# Fitting a helical minibinder to 4-hydroxy-tetrahydrodipicolinate synthase

A loop proline, lying just past an arginine at the end of a helix, marks this site on 4-hydroxy-tetrahydrodipicolinate synthase from Zymomonas mobilis subsp. mobilis. The enzyme belongs to the lysine biosynthesis pathway. All structures here were computed, and each effect on binding was judged from the modelled interface, not measured.

Target sequence: MFTGSIPALVTPFRNGKFDEVVFRAHVDRMIEGGSSALVPCGTTGESATMTIEEHNYVMAVCIDQTKGRVPVIAGCGSNDTKVSLAHLRHAAKAGAAAGLVVLPYYNKPSQEGLYAHYSYLAENSPIPILIYNVPGRTSSDISVETLARLSRLPAIVGMKDASGHIARVSAQRLACGSDFCQLSGNDDMALAFNAMGGVGCISVTANVAPKLSADFQKACAENRYQDALALQDRLYPLHSALFSDSSPAPVKYALSRLYSDFSPELRLPLVQPSDHSKALVDAALSHARLI

Starting binder, 86 residues: SREERFEEKKQEIYLLMLAYYYGQRMARRLRRRAREERRRGDDDGDEKERIIEALEELLDAMEEKLREMQRKMYRELEEEEEERRR

The two are predicted to dock like this:
Amino acid sequence: MFTGSIPALVTPFRNGKFDEVVFRAHVDRMIEGGSSALVPCGTTGESATMTIEEHNYVMAVCIDQTKGRVPVIAGCGSNDTKVSLAHLRHAAKAGAAAGLVVLPYYNKPSQEGLYAHYSYLAENSPIPILIYNVPGRTSSDISVETLARLSRLPAIVGMKDASGHIARVSAQRLACGSDFCQLSGNDDMALAFNAMGGVGCISVTANVAPKLSADFQKACAENRYQDALALQDRLYPLHSALFSDSSPAPVKYALSRLYSDFSPELRLPLVQPSDHSKALVDAALSHARLI
Amino acid sequence: SREERFEEKKQEIYLLMLAYYYGQRMARRLRRRAREERRRGDDDGDEKERIIEALEELLDAMEEKLREMQRKMYRELEEEEEERRR
């Protein structure tokens, strides 16, 4: 359903407000660089500190600026099932192609609770859902068995897998079928992920290096793994540096180095990255020949 | 077979979701054009607005139909799982 390099879009802020002009330019840069889809209002978009009204507006601006050039996969997750459904319904009417729904965080549902949550959303969603598993942020980890049950539901079309367990790609492929769309949520593992049957990456690095990230995914899709490895070597310091402090602080800093009109402003409780993180990002940008 | 009928129902839902998606894109495109025409002072904007509203009402009905189809299928899946546990 979705393949290739898919940026998990940052949300630019200026003076405490959504910087719409800069965001629209960012959307264009991502598409012109070869991104195959866009994800507004996810974790990297700082959705946790947006109101529902801001969330809806940022998503709408993304879809409007995209002008149908690529599908938009809207961030629709919450730790409250009813809030996730409200996001999905709004995203559907705004013209999103699918919703990306992170596992509920903080409340740590059981596997049966996860099944009930996603079944309820799937039953009531007019658009497809990608399950986003990220145990490092949620303290919950959806099992292969629970995914297999959910994959039978028509609205559940795939997942963003940020579990960090590479062999799980094979287990999920066998249990959910080869049609189940598997996208990496870990930039640094995306080469291996694609080699095991994954079809793309919902990427933080793609915000900074959209063309290199798209070329990397294209090389994987065309079975040009020597070319993919060379691109991995060029991108790996970015993959590492962009998580050297609390994401998305480093990636917004990186963008401020590339574009003079991009403010690296974050909303509390996120703050600017440490000087050490900034140094790692600068070195990674130079290594990738972006500066 | 039961599996074949299941896959047929699943395919029907996918096709309607796709139709819904492209329908929403069409409606947005038409609304953008209608706003541009009103800014230029064209008088036929009210007729286009009524057509766009009818399309949006149809899309709302499609959403409700999708919900009905998915609810029915999910109940069938739950019944199948109960049979297997026995």

Two binder helices lay across the site. Binder K10, I13 and Y14 from the first, and M73 and Y74 from the second, surrounded that proline, target P154. Binder M17, Y20 and Y21 covered the target loops at P126–P128 and G95–A97, while the end of the second helix faced target R149 and R152. Each variant was compared with its parent, the best design up to that point.

## R28M/R71K

R28M/R71K made no appreciable difference to predicted binding, and the starting design remained the parent. In the first helix, methionine kept the packing of R28 against target A94 but lost its backbone hydrogen bond. In the second, K71 still lay against target E123, without the arginine's salt bridge. Binder Y74 also traded target A122 and L153 for Y115 and S119. Neither lost arginine bond appeared essential.

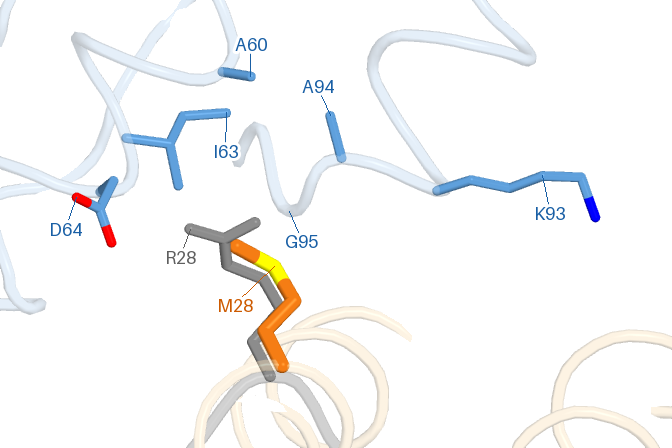
Binder R28M near target I63, D64 and A94, with the old side chain gray, the new one orange and target residues blue. Here and below, any dashes link polar atoms that lie close in one sampled model; only those that persist from model to model count as bonds in the text.

## F6H/I13L

F6H/I13L was a large predicted loss and was dropped. In the first helix, F6 had only grazed target R152, and histidine made no lasting contact. L13 packed on target P154 as isoleucine had. Binder M17 lost target P126, while binder E81 gained a salt bridge to R152. Leucine's different branching may have altered the fit, but these small differences do not explain so large a drop.

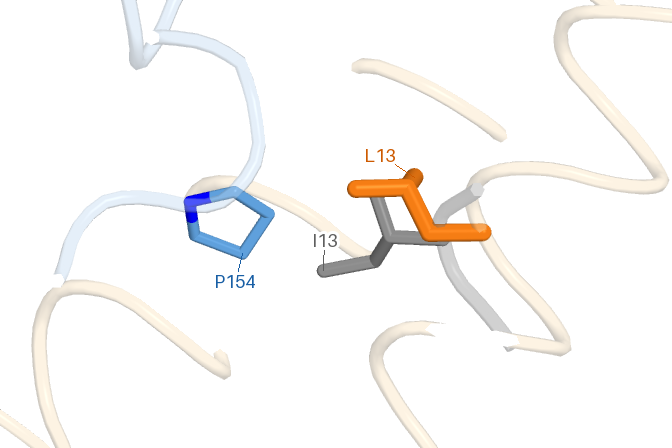
Binder I13L beside target P154.

## M73K/L77K

By the score, M73K/L77K was far inferior, so the parent stood. In the second helix, K73 still reached target P154, but K77 gave up the leucine's packing on target R152. Salt bridges from binder E80 to R152 and binder E63 to target R89 disappeared, as did a like-charge approach of binder R84 to R152. Two new positive charges near a target arginine were plausibly repulsive, though their effects could not be separated.

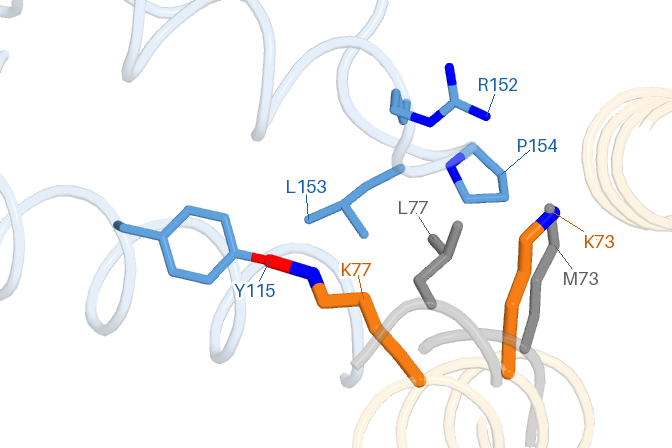
Binder M73K and L77K with target R152, L153 and P154.

## Y14F/R32L

Predicted binding held level with Y14F/R32L, which was not kept. Without the hydroxyl, binder residue 14 no longer packed steadily on target P154. Further along the first helix, leucine brushed target D64 as lightly as R32 had. The tyrosine's contact seemed dispensable, perhaps because several other binder residues covered the proline.

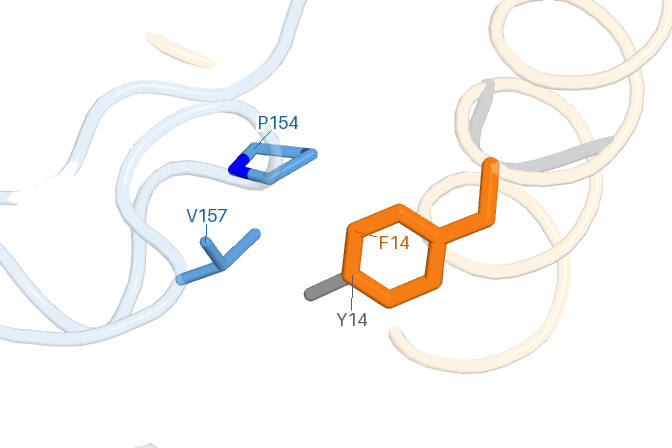
Binder Y14F near target P154 and V157.

## R32L/E81W

R32L/E81W was expected neither to help nor to hurt, leaving the parent in place. This time binder L32 made no steady target contact. Near the end of the second helix, tryptophan replaced the salt bridge to target R149 with packing on the same residue, and binder E78 gained a hydrogen bond to target Y115. Aromatic rings sit well against arginine, so the exchange may have been roughly even.

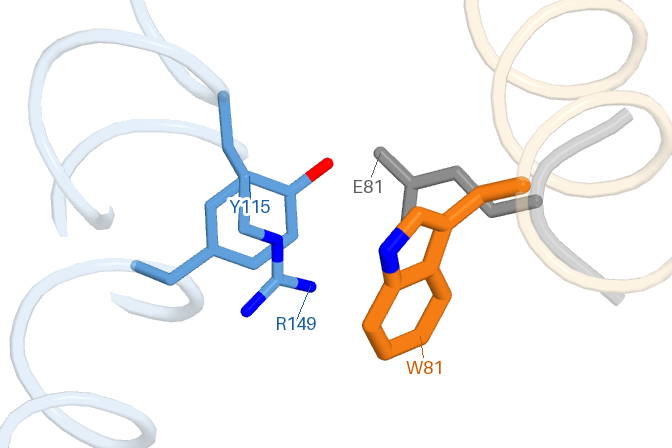
Binder E81W with target Y115 and R149.

## R25H/R71Y

The score rated R25H/R71Y about equal to the parent, and it was set aside. In the first helix, R25 had just skimmed target G68, whereas histidine packed on target G95 and hydrogen-bonded to its backbone. Binder Y71 kept the packing on target E123 without the salt bridge, and binder E63 lost its bridge to target R89. The new contacts may simply have offset the lost ones.

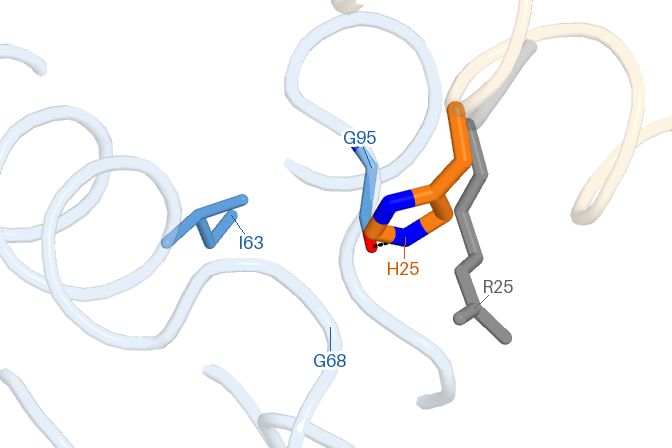
Binder R25H near target I63, G68 and G95.

## K10E/E81D

K10E/E81D was expected to hurt badly and was discarded. In the parent, binder K10 packed on target P154 and binder E81 paired with target R149. The variant could not be placed reliably on the target, so its contacts were unknown. The charge reversal at 10 or the shorter reach at 81 could have been responsible, although the earlier tryptophan suggested that the R149 salt bridge was not itself required.

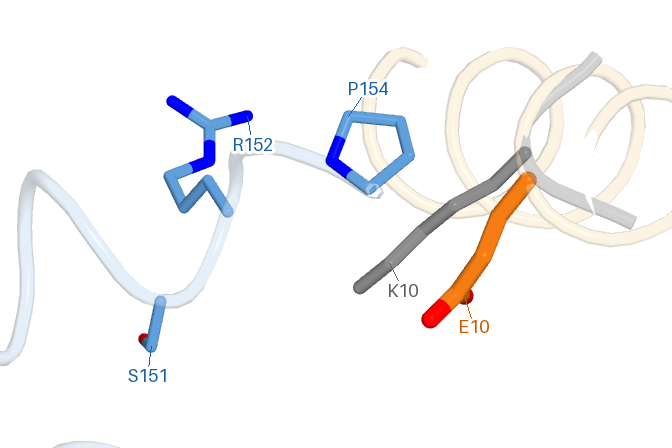
Binder K10E, laid onto the parent's pose, with target S151, R152 and P154.

## M26E/Y74H

M26E/Y74H gave a predicted gain and became the parent. Position 26, in the first helix, had no steady target contact before or after. In the second helix, the smaller histidine kept the tyrosine's packing on target A122, E123 and L153, but lost P154 and the hydrogen bond to the A122 backbone. Fewer contacts do not explain a gain. The smaller ring may have fitted more easily, or E26 may have acted indirectly.

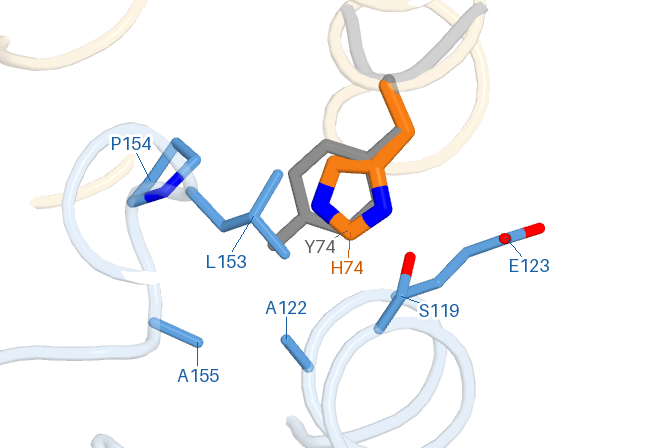
Binder Y74H among target A122, E123, L153 and P154.

## R28Y/L77D

Against the new parent, R28Y/L77D brought no predicted change and was not adopted. Binder R28 had packed on target I63 and A94 and bonded to the A94 backbone; tyrosine instead packed on and hydrogen-bonded to target D64. Binder D77 preserved the packing on target R152 and added a salt bridge. Binder H74 left target A122, gaining S119 and hydrogen bonds to Y115 and E123. The acid at 77 was accommodated where the lysine pair had not been, consistent with the charge of R152.

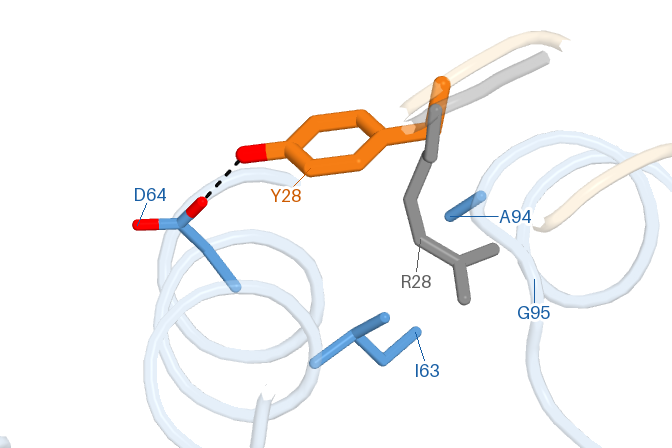
Binder R28Y with target I63, D64 and A94.

## Y14H/E63I

Y14H/E63I scored on a par with the parent, which was retained. In this background binder Y14 both packed on target P154 and hydrogen-bonded to its backbone, and histidine did the same. In the second helix, I63 stayed on target P126 but could not keep the glutamate's salt bridge to target R89. Binder E3 picked up a bridge to target R152. Position 63 apparently did not need its charge.

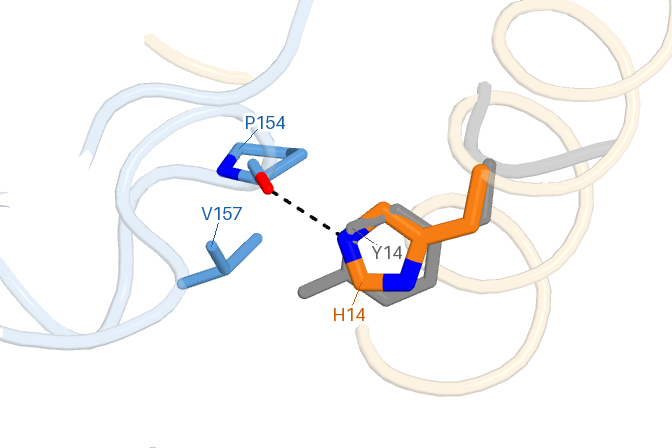
Binder Y14H beside target P154 and V157.

## Y14R/E63A

Y14R/E63A was superior by the score and took over as parent. Binder R14 kept the packing and backbone hydrogen bond at target P154 and added a bond to the backbone of target I156. Binder A63 still touched target P126, without the bridge to R89. Binder Y20 gained target I127, and binder E3 paired with target R152, as it had in the preceding variant. Arginine's long reach and multiple donors suit exposed loop carbonyls and may explain the gain, but the alanine could have contributed too.

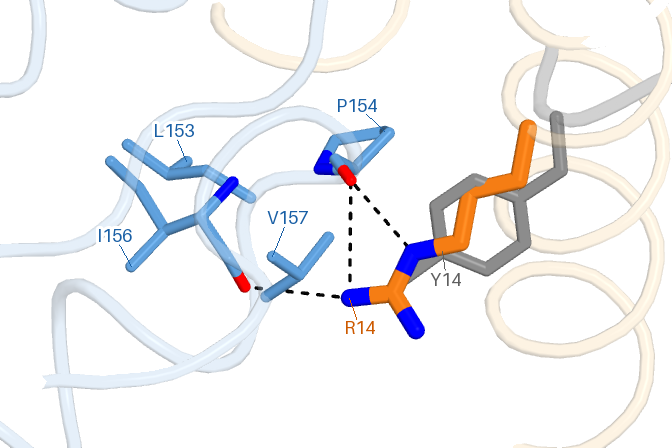
Binder Y14R along the target loop containing P154, I156 and V157.

## Y20V/Y21Q

A steep predicted loss followed Y20V/Y21Q, and neither change was carried forward. In the first helix, Y20 had covered target A92, P126 and I127, and valine held on to none of them. Y21 had lain over target G95, A96 and A97; glutamine instead bonded to the A97 backbone and touched I127. Binder Q24 also lost target K93, binder R28 its bond to target A94, and binder A63 its contact with P126. The broad rings probably seated this whole stretch on a largely nonpolar surface.

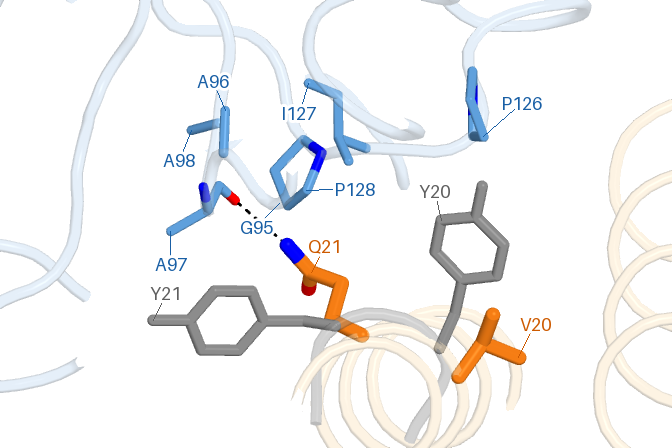
Binder Y20V and Y21Q over target G95–A98 and P126–P128.

## E8A/M73H

E8A/M73H was neutral by the score and went no further. Position 8, in the first helix, stayed clear of the target. Binder H73 packed on target P154 as methionine had and added a hydrogen bond to the target R152 backbone. Binder R67 bonded to target N124, and binder H74 exchanged packing on target A122 for bonds to Y115 and E123. Extra hydrogen bonds need not pay, since exposed polar groups already bond to water.

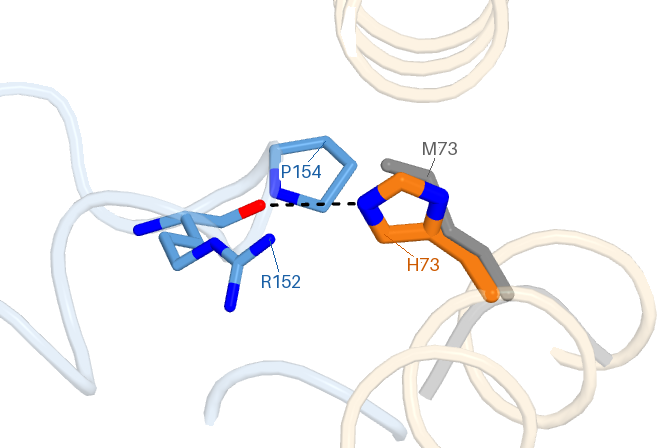
Binder M73H with target R152 and P154.

## F6L/L77V

Neither a gain nor a loss was predicted for F6L/L77V, so the parent was unchanged. Binder L6 grazed target R152 much as phenylalanine had, and V77 kept the leucine's packing on it. The salt bridge from binder E3 to R152 gave way to one from binder E81, and binder R67 bonded to target N124. Smaller nonpolar side chains seemed sufficient at both positions.

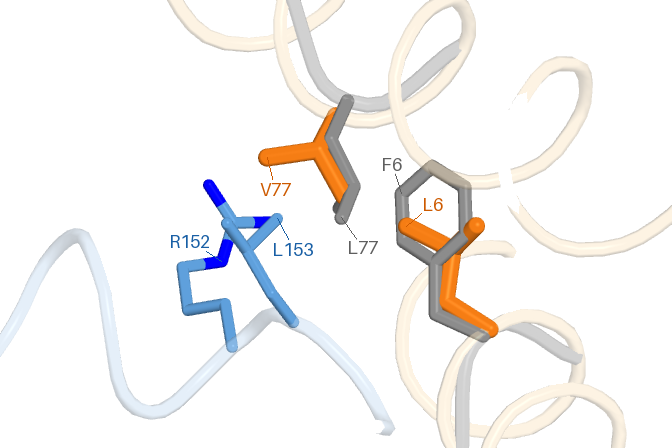
Binder F6L and L77V near target R152 and L153.

## R28Q/R86Q

R28Q/R86Q left predicted binding about where it was and did not replace the parent. Binder R28 had touched target I63 and bonded to the A94 backbone, whereas glutamine packed on A94 and bonded to the backbone of target K93. The binder's terminal residue 86 made no steady contact in either form. Binder R25 and R67 gained hydrogen bonds to target G68 and N124, respectively. Position 28 again looked permissive.

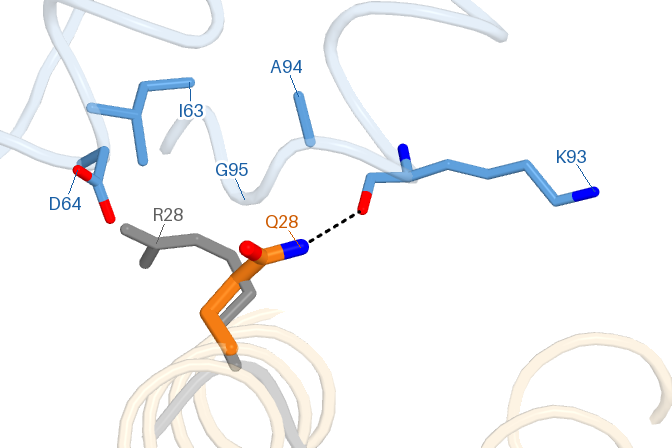
Binder R28Q with target I63, K93 and A94.

## What the target wants from a binder

The best design was the Y14R/E63A variant, which also carried M26E/Y74H. It was superior to the start by the score, with a confidently predicted interface.

Final binder: SREERFEEKKQEIRLLMLAYYYGQREARRLRRRAREERRRGDDDGDEKERIIEALEELLDAMAEKLREMQRKMHRELEEEEEERRR

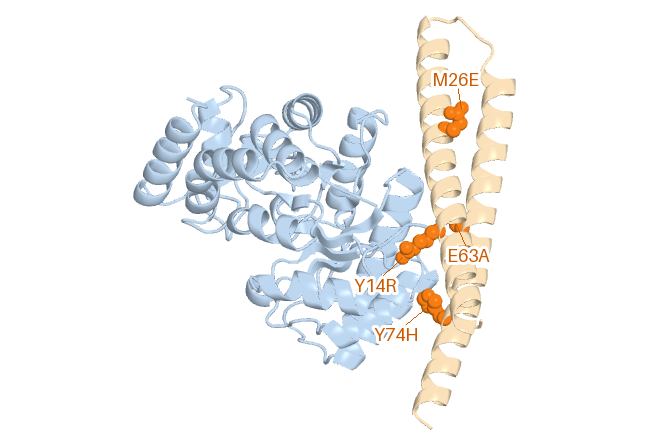
The final complex, with the target pale blue, the binder pale orange and side chains that differ from the start as orange spheres.

The predictions favored broad nonpolar cover of the target loops at G95–A97 and P126–P128, supplied by binder Y20 and Y21 alongside M17. Around target P154, they favored packing from binder K10, I13 and methionine or histidine at 73, with R14 donating hydrogen bonds to the loop backbone. The best design also had histidine at 74 against target A122, E123 and L153, and alanine at 63 against target P126. Binder M17, L66 and Q70 contacted the target in both the starting and final designs but were never varied.

Near target R149 and R152, the predictions accepted leucine, valine or aspartate at binder 77, and glutamate or tryptophan at 81. Binder positions 28 and 71 took varied side chains, and individual peripheral salt bridges appeared expendable.

The predictions argued against replacing both tyrosines at 20 and 21 with smaller residues, placing lysines at 73 and 77, or introducing K10E/E81D or F6H/I13L. Because changes came in pairs, these preferences and warnings apply most securely to the combinations tried.